# Reading a nanobody interface with CsgH

The target is CsgH, a curli-like amyloid fiber formation chaperone from an unclassified Caballeronia: MIAFSDVAVSFDVTSANGSIRVVPYVVSVYDTGLDYDLHVLKSGASGTSNVSQSGSLHLRGGESRAVSTLAVSSAKGEACKVSITLMQAGRVIRTVSTDCGTGSAYQATR

The starting nanobody: QWQLVESGGGLVQAGGSLRLSCTASGFTSGFIYSGWYRQTAGNEREWVAFIISTGATRYADSVKGRFTISRDNAKNTVYLQMNSLKPEDTAVYYCAAQPAGGPTKSWGQGTPVTVSS

The site centers on the target strands Val7 to Asp12 and Tyr25 to Ser28. Around them lie helical Ser5 and Asp6, the stretch from Val29 to Asp31, a loop carrying Gly61, Gly62 and Ser64, and Ala108 near the chain's end. Numbering is sequential along each chain and follows no antibody scheme.

All structures and outcomes here are computed, and none is measured. Each round mutates the running best, initially the starting nanobody, and is compared with it.

## CDR2 and target Val29

Round 1 tests Ile52Leu. In CDR2, binder Ile52 rests against target Asp6, Val7, Val27 and Val29. Predicted affinity decreases. Leucine keeps the valines, loses Asp6 and reaches target Ala8 and Ser28. Both side chains are hydrophobic, so isoleucine's branching may simply fit this patch better.

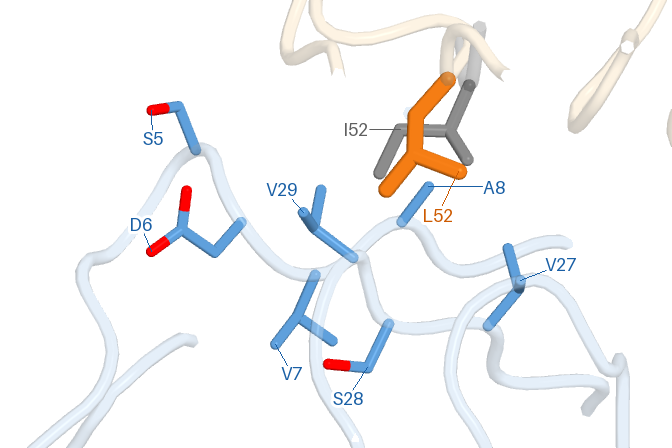
Ile52Leu near target Val7, Val27 and Val29, with the old side chain gray, the new one orange and target residues blue. Only one of the repeated predictions is pictured each time, with dashes for its possible hydrogen bonds; the text follows the consensus of the predictions, so the two can differ.

Binder Arg58 lies against target Val29 and hydrogen-bonds to its backbone. Round 2 makes Arg58Ser, which scores below the running best. Serine preserves both interactions, so the contacts do not explain the drop.

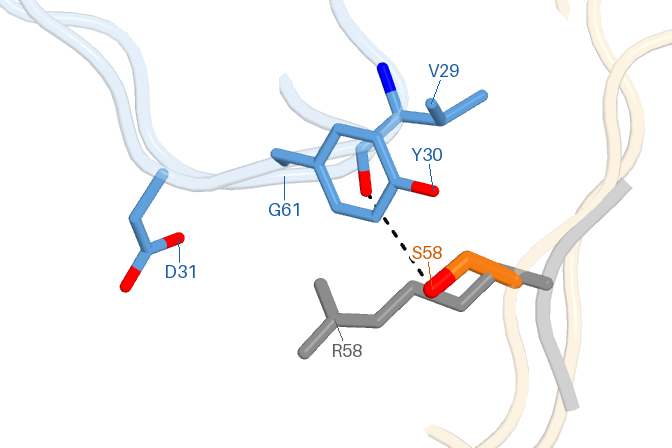
Arg58Ser beside target Val29, Tyr30 and Asp31.

## The edge of CDR1

Round 3 makes Ser29Asp, at a binder position with no lasting hold on the target. Predicted affinity is about the same, and serine stays. Aspartate finds no steady partner either.

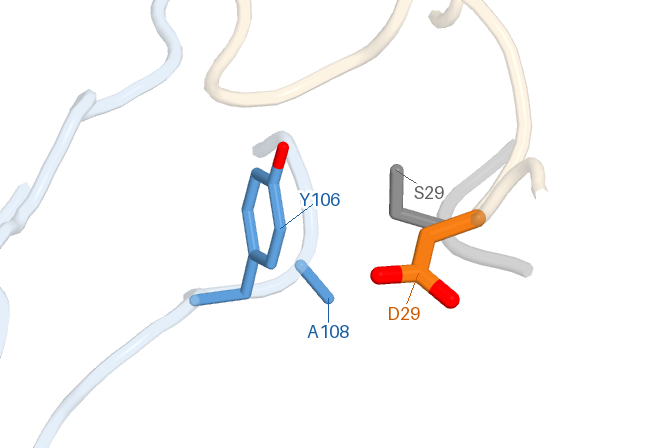
Ser29Asp with target Tyr106 and Ala108.

Round 4 tries a hydrophobic residue in the same place, Ser29Val. It scores about level with the running best and is not kept. Valine also stays off the target, which probably explains why such different chemistries are tolerated.

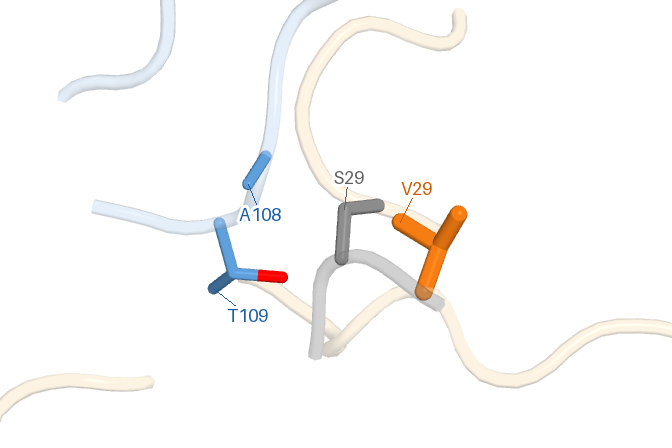
Ser29Val with target Ala108 and Thr109.

## Across the target strands

Round 5 combines Gly30Val/Phe50Thr/Gly101Trp/Pro103Met. Binder Gly30 has no stable contact, while Phe50 covers target Val29, Gly61 and Gly62. In CDR3, the Gly101 backbone hydrogen-bonds to target Ser10, and Pro103 leans on target Tyr25. The combination is predicted to impair binding.

Binder Val30 and Met103 make no lasting contact, Thr50 only grazes target Val29 and Gly62, and Trp101 trades the hydrogen bond for packing against target Tyr106. Binder Ala56 now meets target Val29. The losses plausibly outweigh the gains, though no single mutation can be blamed.

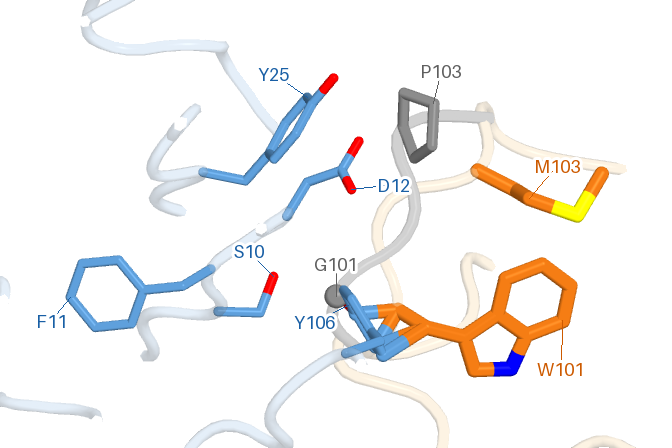
Gly101Trp/Pro103Met with target Ser10, Tyr25 and Tyr106.

Round 6 introduces Ile52Asp where isoleucine meets target Asp6 and the valine patch. Predicted affinity is far lower, and the variant has no reliable placement on the target. Burying a carboxylate among valines, next to another aspartate, is likely to be costly.

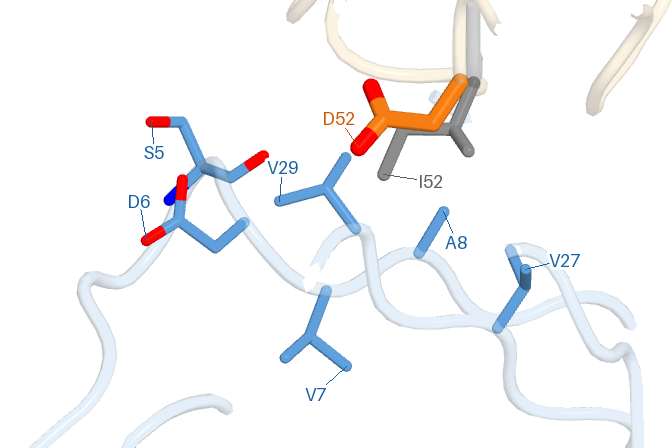
Ile52Asp, laid onto the earlier design's pose, near target Asp6, Val7, Val27 and Val29.

## The Gly62 loop and its neighbors

Round 7 makes Tyr33Leu in CDR1, where tyrosine touches target Gly62. Predicted affinity increases, and this variant becomes the running best. Leucine keeps Gly62 and adds target Val27, suggesting that a compact aliphatic side chain settles more easily against that hydrophobic surface.

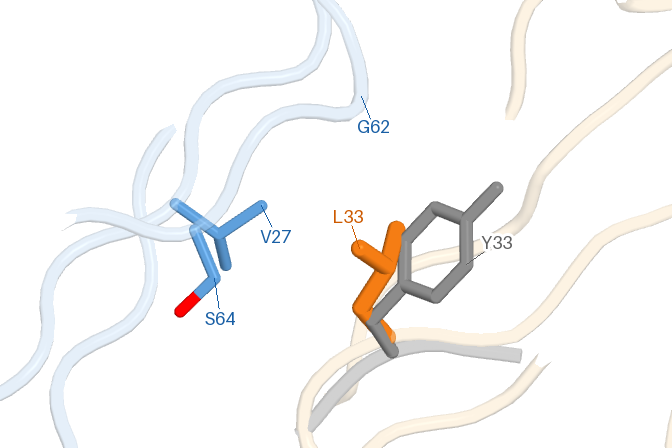
Tyr33Leu with target Val27, Gly62 and Ser64.

Round 8 tests Arg58Asp. In the running best, binder Arg58 holds target Val29 as before, but also lies against Tyr30 and forms a salt bridge with Asp31. The variant is expected to be a much weaker binder. No dependable pose emerges, possibly because the charge reversal turns attraction to Asp31 into repulsion.

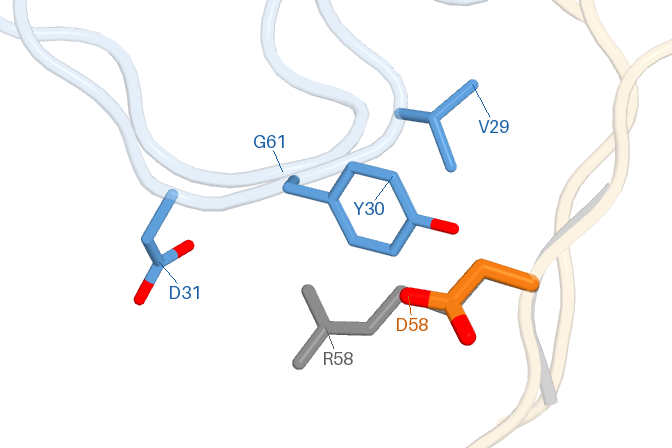
Arg58Asp with target Val29, Tyr30 and Asp31.

In round 9, Leu33Lys replaces the leucine spanning target Val27 and Gly62. Predicted affinity is lower. Lysine touches Gly62 and hydrogen-bonds to its backbone but gives up Val27. Binder Ile32 gains target Tyr25, while binder Arg58 loses Tyr30 and the Asp31 salt bridge, and binder Gln98 loses its hydrogen bond to target Ser64. The new bond apparently cannot repay these losses.

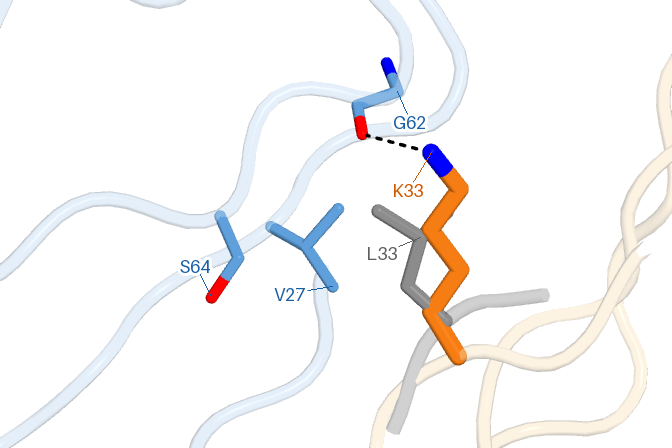
Leu33Lys beside target Val27, Gly62 and Ser64.

Round 10 exchanges the same leucine through Leu33Arg. It scores below the running best, so Leu33 stays. Arginine retains target Val27, reaches Ser64 and hydrogen-bonds to the Gly62 backbone. Losing Val27 therefore cannot explain both results, and the cost of partly burying a charge is a likelier common cause.

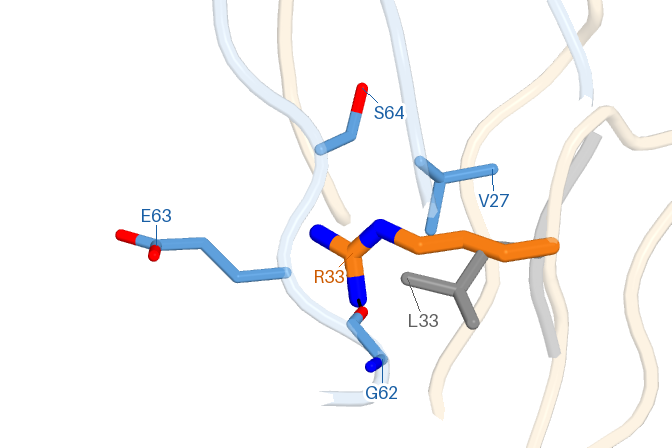
Leu33Arg beside target Val27, Gly62, Glu63 and Ser64.

## From target Ser10 to Val29

Round 11 makes Ala100Asn in CDR3, where alanine now only brushes target Ser10 and Tyr106. The mutation is predicted to improve binding and is carried forward. Asparagine merely grazes Ser10, leaving the gain unexplained by contacts.

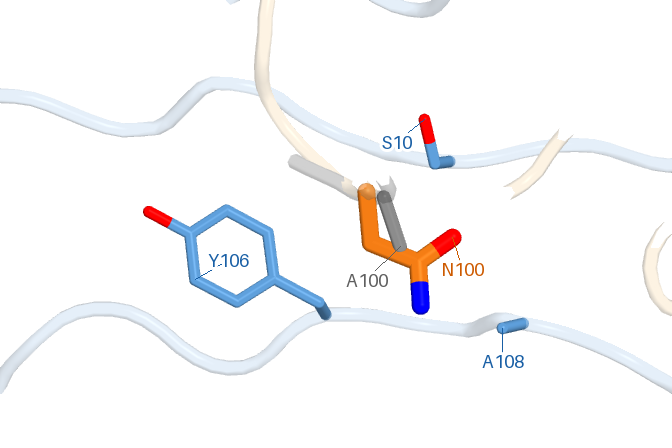
Ala100Asn with target Ser10, Tyr106 and Ala108.

Round 12, Phe50Tyr, adds a hydroxyl to the ring covering target Val29, Gly61 and Gly62. Predicted affinity is essentially unchanged, and Phe50 remains. Tyrosine keeps the packing and hydrogen-bonds to the backbone of those residues. These bonds may only compensate for the ones the same groups would make with water.

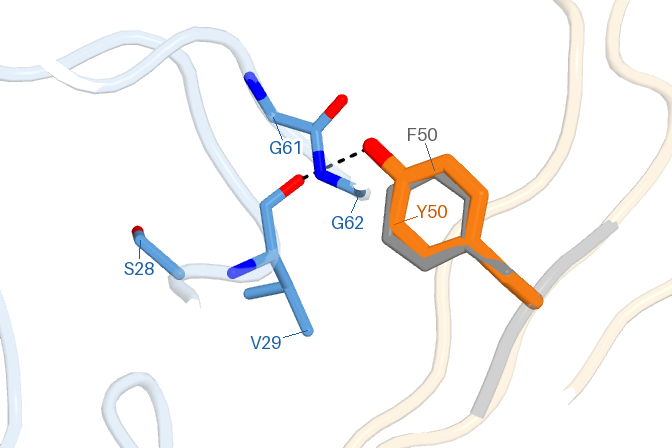
Phe50Tyr against target Val29, Gly61 and Gly62.

Round 13 combines Ser29Gly/Ile32Leu/Asn100Leu/Gly102Ala. Binder Ser29 has no steady partner, and Ile32 sits on target Ala8, Val9, Ser10 and Val27. Binder Asn100 and Gly102 skim target Ser10 and Tyr25, respectively. Predicted affinity is higher, and all four mutations enter the running best.

Leu32 adds target Tyr25 to the isoleucine's contacts, and Leu100 settles against target Ser10 and Ala108. Gly29 remains unengaged, and Ala102 still only skims Tyr25. Broader packing by the leucines is a reasonable explanation, but neither mutation is tested alone.

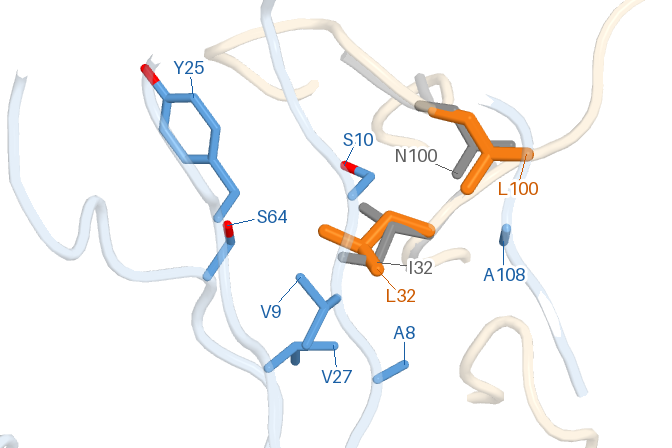
Ile32Leu/Asn100Leu with target Ala8, Ser10, Tyr25, Val27 and Ala108.

Round 14 tests Leu32Tyr, where leucine bridges target Ala8 to Ser10 on one strand and Tyr25 and Val27 on the other. The variant scores about the same, so Leu32 stays. Tyrosine adds packing against target Val26 and Ser64, with hydrogen bonds to Ser64 and the Val26 and Val27 backbone. Binder Trp2, Phe27 and Pro99 also engage target Tyr106. However, binder Leu33, Arg58 and Gln98 let go of target Gly62, Tyr30 and Ser64, respectively, so gains and losses may cancel.

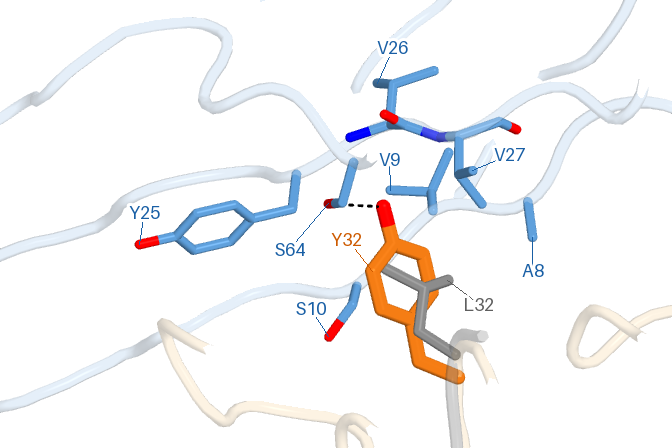
Leu32Tyr among target Ser10, Tyr25, Val26, Val27 and Ser64.

Round 15 makes Leu32Glu/Ser53Met/Thr54Arg/Arg58Tyr. Binder Leu32 bridges the strands, and Ser53 lightly touches target Ala8. Binder Thr54 meets target Ser5 and Ala8 and hydrogen-bonds to the Ser5 backbone, while Arg58 holds target Val29 to Asp31. Predicted affinity decreases sharply, and no trustworthy pose results. A charge on the strand surface and the loss of the salt bridge could both contribute, but the effects cannot be separated.

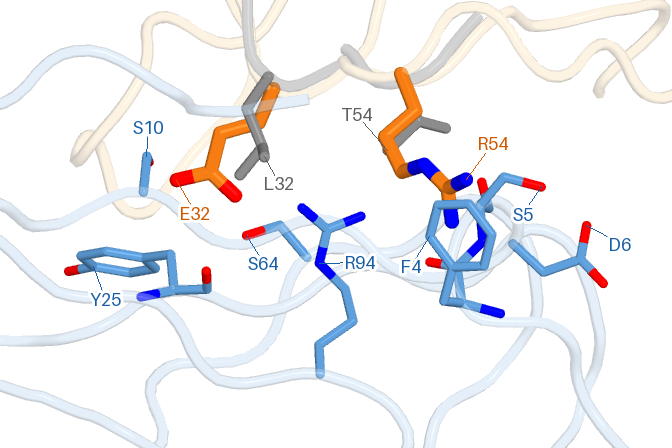
Leu32Glu/Thr54Arg, laid onto the earlier design's pose, near target Ser5, Asp6, Ser10, Tyr25 and Arg94.

Round 16 tries Gly101Ala at the glycine whose backbone hydrogen-bonds to target Ser10. The variant is expected to be a weaker binder and is set aside. Alanine only brushes target Phe11 and Asp12, and the Ser10 bond shifts to the backbone of binder Leu100. Glycine probably permits a loop shape that a side chain disturbs.

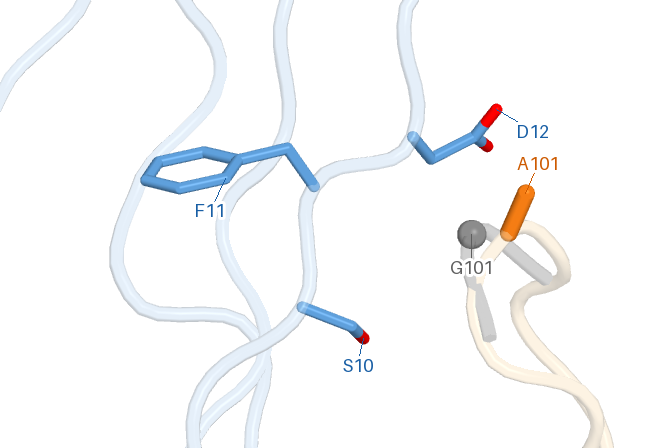
Gly101Ala near target Ser10, Phe11 and Asp12.

## The whole interface

The best design overall comes from round 13: QWQLVESGGGLVQAGGSLRLSCTASGFTGGFLLSGWYRQTAGNEREWVAFIISTGATRYADSVKGRFTISRDNAKNTVYLQMNSLKPEDTAVYYCAAQPLGAPTKSWGQGTPVTVSS

Relative to the start, it carries Ser29Gly/Ile32Leu/Tyr33Leu/Ala100Leu/Gly102Ala. Its predicted affinity is far higher, and its interface is modelled with confidence.

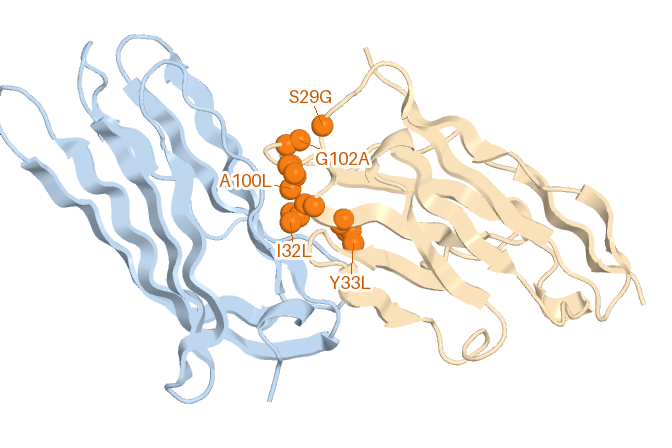
The final complex, with the target pale blue, the binder pale orange and side chains that differ from the start as orange spheres.

The predictions favor uncharged, hydrophobic side chains over the target strands: leucine or tyrosine at binder position 32, leucine at 33 and isoleucine at 52. At 50, either phenylalanine or tyrosine covers target Val29 and the Gly62 loop. Around this core, they favor Arg58 facing target Asp31 and Gly101 beside target Ser10. Binder Thr54, Gln98, Leu100 and Pro103 complete the interface, although their individual contributions are untested, and position 29 is tolerant.

The changes to avoid are aspartate at 52 or 58, positive charge at 33 and a side chain at 101. Extra hydrogen bonds alone are no assurance of higher predicted affinity.